# Antibody Fv substitutions against Cardinium ribosome-binding factor A

The starting design is an antibody Fv that sits against a largely helical, lysine- and arginine-rich face of ribosome-binding factor A from Cardinium. All the structures and binding effects described here come from prediction, and none from a laboratory test.

Target: MVQATHAIKIKQMAKLVQRELGILFLIETARLFGGAVISVTTVDLSSDLSLAKVYLSFSLNEEQATLLQKIDGHKSTMRRLLGKRVAGKMHKIPNLKFIIDRSVMQGARVTALIDQLEAD

Starting Fv: VH: QVQLQESGAEVMKPGASVKISCKATGYTFTFDYTEWMKQRPGGGLEYIGEIYIGEGETYYNEKFKGKATFTADTSSNTAYMQLSSLTSEDSAVYYCARGKGYPEYWGQGTTLTVSS VL: DIELTQSPATLSVTPGDSVSLSCRASQSVSKRLHWYQQKSHEPPRLLIKYASTLASGIPSRFSGSGSGTDFTLSINSVETEDFGMYFCGQDISDPTTFGGGTKLEIK

A model of the two together, with the target as the first chain:
């Protein structure tokens, strides 16, 4: 019971972090990221709240590594602004690790394969 | 109840430095930001910047970079703002505030007078 | 920087009147706009957080509304302790900024 309640709270906090970072990227993209469209697809939050692995999807381009590098260069700023948005809902502000989410491309490829098979 | 106590009024000469303290008691949450504001006579409020007490992360409004420096002592729950190279433009009331991402609880203010 | 423009600059009223104070942002601040009261020789006091949520200990005659760029602080039946300065402030993006204030004074 106690372990299940803790896991539920961690998942709820991960969703909060996902939502608030998504909004923050939208607010800051013109100032910090050249107007790039950055989506937070999932957040994997450690149970002690020390680390949030933040999975990102970019709507365009072949320069994803360059954009990720720019996002990493603003990690401190993003963490501080996140902290202001989640103040009072989390007892600790996690360190952020930004990761390109390749599962979106993977899902689209699987869907295309299924569509091909059903055409037969 | 959260209370913020600032250090007392200061009269300083141009070129000097001053350090203003802001001690919090009645703390009700696990993390917060100490924000610093300037208010000149008859003027509005200006945001100087903030420090996240737990990890010492800072943000400075560009207008105050090189002027203000924030530090904190978590064991005494006290934040500090140092103002350097004082001029008459620095004469003002300085407020500290704490809150959950916005200024919620305010100190009583520290009056700084810089005169030759 | 996001500029907050408050109007009117001064509002002269009789106790018992109801009033509305305006704050306009130069770009959207969503709901991250807060209202503060400052009486003579006192620090600011938080009245309304997040555009419309009453801060702890604030009388219900105060209310806030708005989102985006246009915000209103309303005082229903002004009392003598309500006279003073009112500021709006935003914290949606760096730096935090404040409006120039509205002075509420007795007619």

Binder residues carry H: or L: for the heavy or light chain, and target residues have no prefix. Numbering runs sequentially along each chain and follows no antibody scheme.

The heavy chain makes most of the contacts. Along the target helix bearing Arg79, Arg80 and Lys84, H:Glu55 and H:Glu57 form salt bridges with Arg79, H:Glu50 pairs with Arg80 and Lys84, and H:Tyr33 and H:Tyr59 lie against Arg80. In the loop beyond, H:Phe31 meets His91 and Lys92, H:Tyr52 meets Ile93, and H:Lys100 meets Ala87 and Gly88. From the light chain, L:Asp94 pairs with Arg31 and Arg80, L:Ile92 rests on Ile27, and L:Arg32 sits near the like-charged Arg85.

## Around Arg79 and Arg80

Trial 1 is H:E55D, and the predicted complex seems far more loosely bound. The glutamate in CDR-H2 both lies against Arg79 and pairs with its charge, whereas the aspartate variant cannot be placed reliably. Aspartate keeps the charge but is one methylene shorter, which may matter with these neighbours, though there are no new contacts to confirm it. The starting design remains the running best.

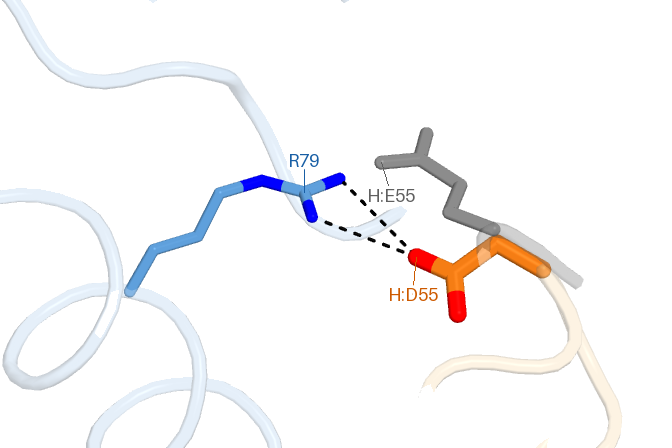
H:E55D beside Arg79, with the old side chain in gray, the new one in orange and the target in blue. In every panel, a dashed line is a polar contact in that particular model; the discussion ignores those that don't recur across predictions.

Trial 2, H:F31Y+H:Y33E+L:D94M, presumably makes the binder far inferior to the running best, and no dependable pose emerges. Position H:31 gains a hydroxyl, H:33 loses the ring that covers Arg80, Gly83 and Lys84, and L:94 loses the charge that pairs with two arginines. The two losses look the costliest, but this trial cannot separate the three substitutions.

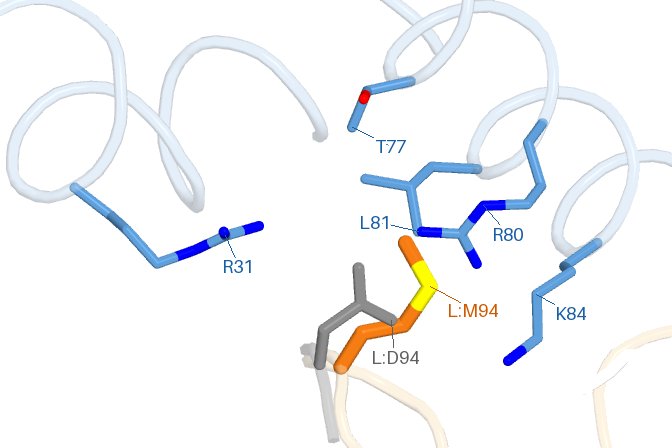
L:D94M laid onto the earlier design's pose, with Arg31, Thr77, Arg80, Leu81 and Lys84.

In trial 3, H:E55D+H:E57L+L:S93Q raises predicted affinity over the running best. H:Asp55 holds the salt bridge to Arg79, while H:Leu57 gives up its predecessor's bridge and settles against Arg80. An arginine has a hydrocarbon stem as well as a charged tip, so leucine is a reasonable partner. L:Gln93 reaches Arg31, where serine only grazed Ile27 and Glu28, although L:Asp94 loses its bridge to Arg31.

All three are carried forward, with the credit shared. H:E55D fares badly alone yet is accommodated here, so its effect evidently depends on its company.

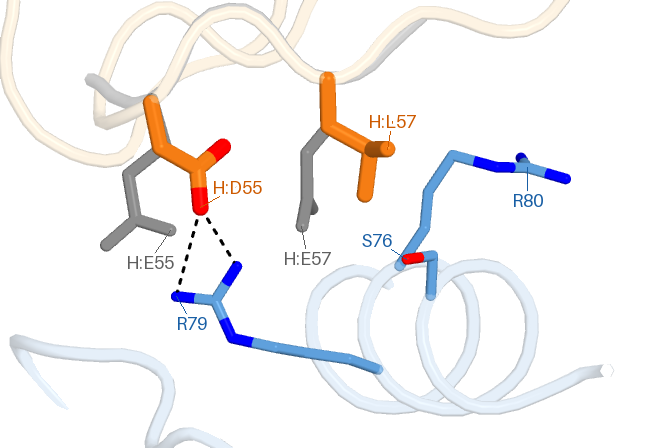
H:E57L and H:E55D with Ser76, Arg79 and Arg80.

## CDR-H2 between the helix and Ile93

Trial 4 puts H:E50S+H:Y52L+H:D55S on the binder, and predicted binding falls far below the running best. The model finds no convincing pose. The serines remove two acids that together pair with Arg79, Arg80 and Lys84, and leucine replaces the ring on Ile93. Losing so much charge complementarity is a plausible cause, though neither serine is tested alone.

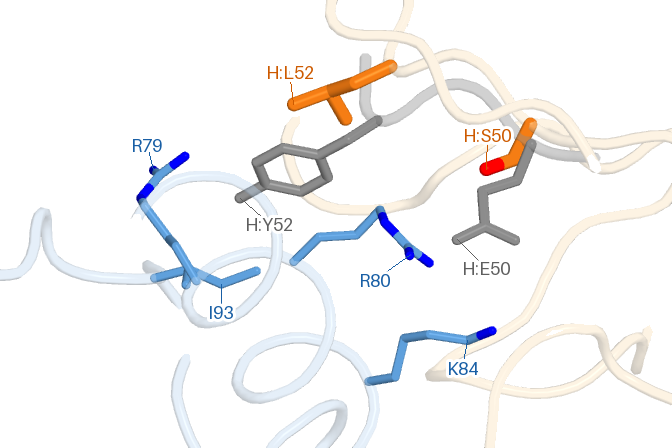
H:E50S and H:Y52L overlaid on the earlier design's pose, with Arg79, Arg80, Lys84 and Ile93.

With trial 5, H:F31I+H:E50T+H:Y52R, the modelled complex seems much more loosely bound, and its arrangement is again uncertain. The ring on His91 and Lys92 is gone, as is the acid serving Arg80 and Lys84, and a new positive charge faces an already basic surface. Any of these could contribute.

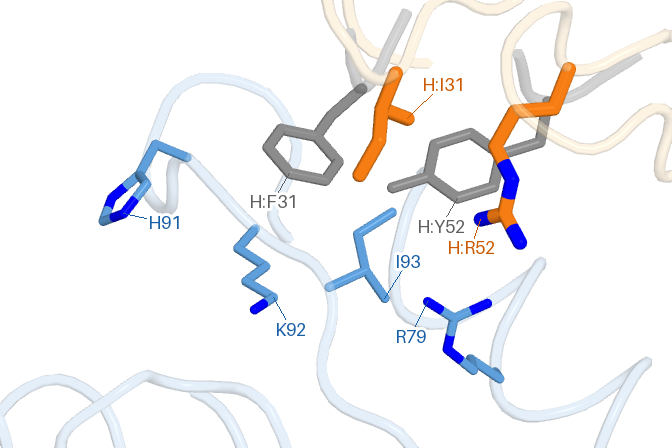
H:F31I and H:Y52R overlaid on the earlier design's pose, with Arg79, His91, Lys92 and Ile93.

Trial 6, H:Y52L alone, is predicted to make the binder far superior to the running best. Leucine contacts Ile93 just as tyrosine does, and H:Tyr33 gains a hydrogen bond to the Lys84 backbone. Perhaps the smaller aliphatic side chain suits the isoleucine and lets CDR-H1 seat more closely. The substitution is kept, and it points to the serines as the likelier problem in trial 4.

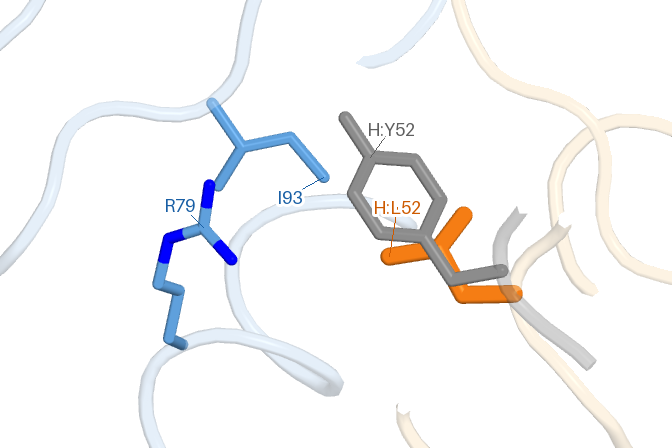
H:Y52L with Arg79 and Ile93.

## CDR-L3 at Ile27 and Arg31

In trial 7, L:D94Y sharply lowers expected affinity relative to the running best. The aspartate has a salt bridge to Arg80 and a backbone hydrogen bond to Arg31, while the tyrosine variant has no trustworthy pose. A small acid appears to suit this spot better than a bulky neutral ring, which also fits the methionine result in trial 2.

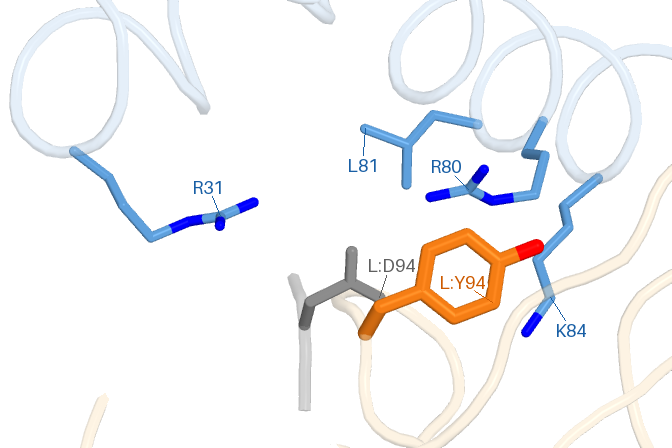
L:D94Y with Arg31, Arg80, Leu81 and Lys84.

Trial 8 places L:Q93E on the binder, and computed binding is down against the running best. Glutamine touches Ile27 and Arg31 and hydrogen-bonds to the Ile27 backbone. Glutamate gains a salt bridge to Arg31, but it loses the Ile27 contacts and brings its charge close to Glu28. Those costs seem to outweigh the new pair, so glutamine stays. Even a basic target has spots where an acid fits poorly.

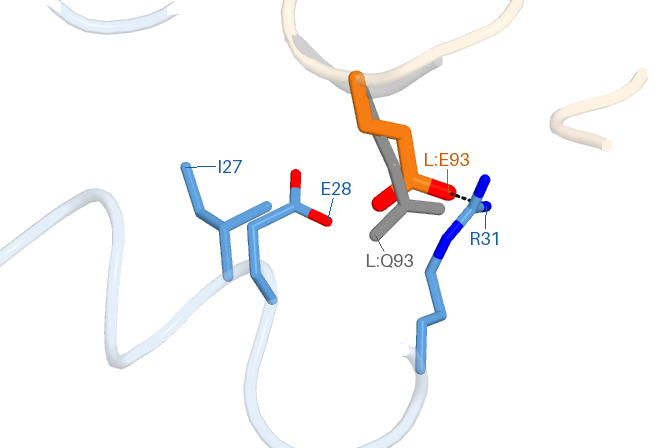
L:Q93E with Ile27, Glu28 and Arg31.

## The helix at Ser76 and Arg80

With trial 9, H:L57T, the predicted complex seems about as tightly bound as the running best. Threonine keeps leucine's contact with Arg80 and adds Ser76, while L:Gln93 loses its hydrogen bond to Ile27. The position apparently tolerates a smaller, more polar residue, but leucine is retained.

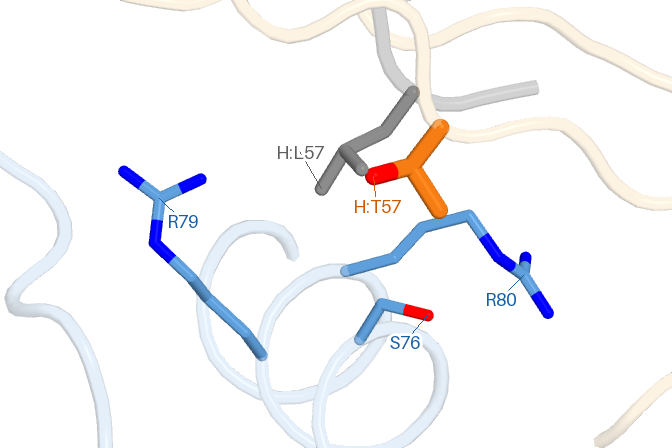
H:L57T with Ser76, Arg79 and Arg80.

Trial 10, H:T34S+H:L57I, presumably makes the binder superior to the running best. Isoleucine extends leucine's Arg80 contact to Ser76, and position H:34 has no steady target contact before or after. L:Gln93 again loses its hydrogen bond.

Threonine at H:57 reaches the same two residues without a gain, so the contacts alone do not explain the difference. Isoleucine's greater hydrophobic surface may help, or H:Ser34 may act indirectly on CDR-H1. Both substitutions go forward.

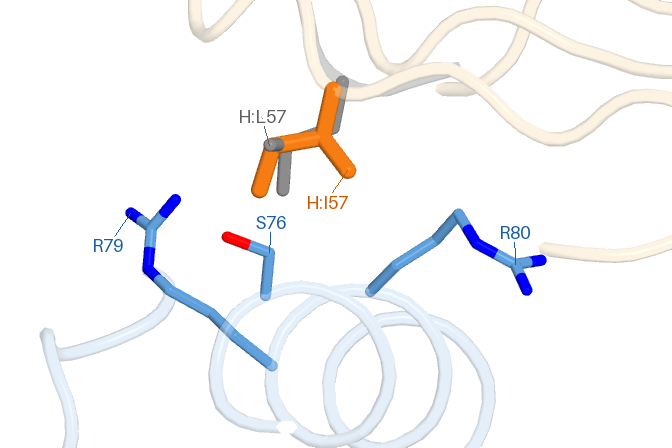
H:L57I with Ser76, Arg79 and Arg80.

## CDR-H1 along Gly83 and Lys84

In trial 11, H:Y33K+L:I92F lowers predicted affinity from the running best. H:Tyr33 lies over Gly83 and Lys84 and hydrogen-bonds to the backbones of Arg80 and Lys84. Lysine does none of this and puts a like charge beside Lys84. L:Phe92 keeps the Ile27 contact that isoleucine has.

Elsewhere, H:Glu50 loses its bridge to Lys84, H:Leu52 trades Ile93 for Arg80, and L:Asp91 picks up Lys84. The lysine is the likelier source of this disturbance, though it is not isolated. Neither substitution is kept.

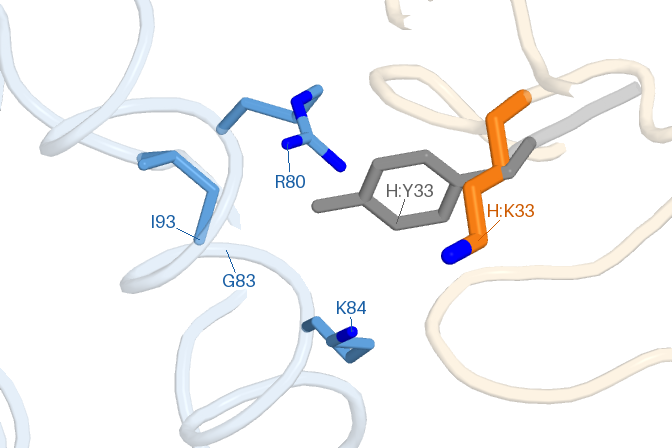
H:Y33K with Arg80, Gly83, Lys84 and Ile93.

Trial 12 introduces H:F31Y, and modelled binding is flat against the running best. Phenylalanine by now touches Gly83, Ala87, His91, Lys92 and Ile93. Tyrosine keeps most of that packing and hydrogen-bonds to the backbones of Gly83 and Ala87. Burying a hydroxyl costs it its bonds to water, which may cancel the benefit. Phenylalanine stays.

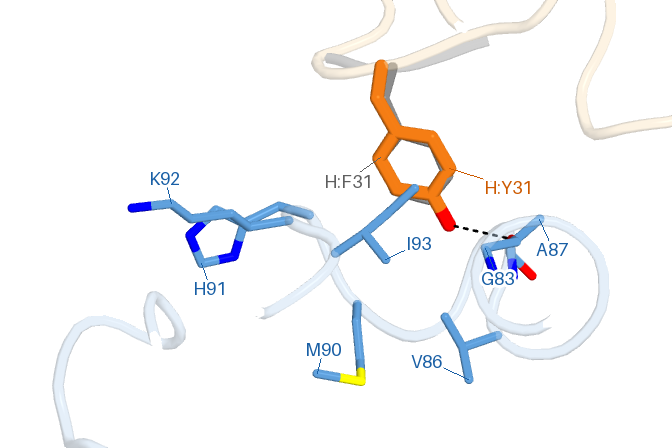
H:F31Y with Gly83, Val86, Ala87, Met90, His91, Lys92 and Ile93.

## CDR-H2 at Arg80 and Ile93

With trial 13, H:Y59F, the computed complex seems just as tightly bound. Both rings lie against Arg80, which suggests the hydroxyl contributes little. The running best keeps its tyrosine.

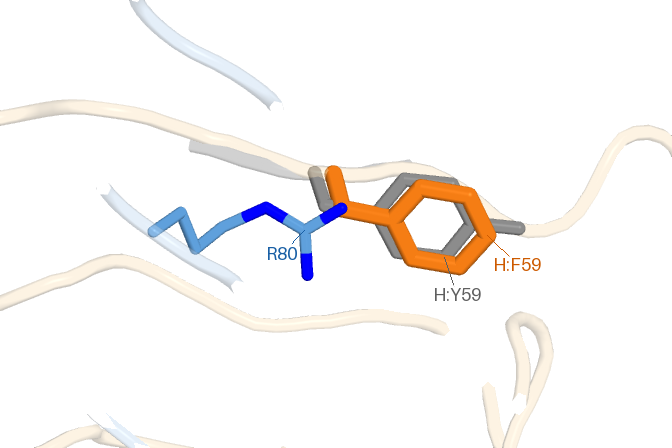
H:Y59F with Arg80.

Trial 14, H:L52R, is expected to make the binder far inferior to the running best. Arginine still touches Ile93, as leucine does, but its charge lands near Arg79. CDR-H1 also loosens: H:Thr30 loses a hydrogen bond to the His91 backbone, and H:Phe31 loses Gly83 and Ile93. Repulsion and extra length probably both contribute, consistent with trial 5, which has the same arginine. Leucine is retained.

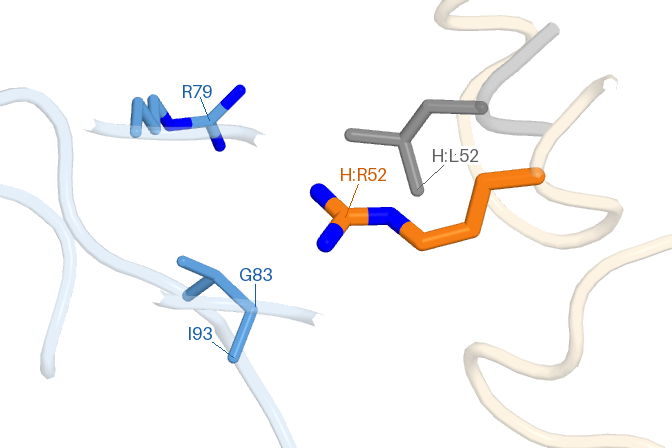
H:L52R with Arg79, Gly83 and Ile93.

## The interface as a whole

The overall best is the trial 10 design, which differs from the start by H:T34S+H:Y52L+H:E55D+H:E57I+L:S93Q. It is predicted to bind far better than the start, with a confidently modelled interface.

Final Fv: VH: QVQLQESGAEVMKPGASVKISCKATGYTFTFDYSEWMKQRPGGGLEYIGEILIGDGITYYNEKFKGKATFTADTSSNTAYMQLSSLTSEDSAVYYCARGKGYPEYWGQGTTLTVSS VL: DIELTQSPATLSVTPGDSVSLSCRASQSVSKRLHWYQQKSHEPPRLLIKYASTLASGIPSRFSGSGSGTDFTLSINSVETEDFGMYFCGQDIQDPTTFGGGTKLEIK

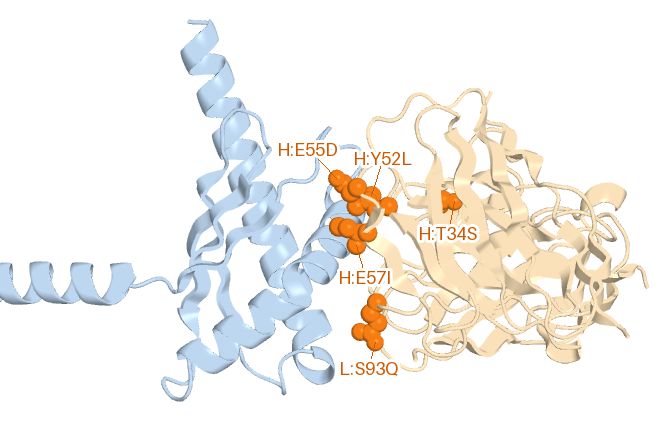
The whole final complex, with the target in pale blue, the binder in pale orange and the side chains that differ from the start as orange spheres.

The predictions favor acids aimed at the basic helix: H:Glu50 for Arg80 and Lys84, L:Asp94 for Arg80, and an acid at H:55 for Arg79, its best length depending on the other residues present. Around those pairs they favor uncharged packing. That means leucine at H:52 against Ile93, isoleucine at H:57 against Ser76 and Arg80 (tested together with H:Ser34), and tyrosine at H:33 for its ring and backbone hydrogen bonds. Either phenylalanine or tyrosine serves at H:31 and H:59, and neutral glutamine suits L:93.

They disfavor positive charge at H:52 and probably H:33, an acid at L:93 near Glu28, and bulky neutral replacements for L:Asp94. Every variant that removes the charge at H:50 or L:94 also loses a reliable pose, so those two acids are the ones to preserve first.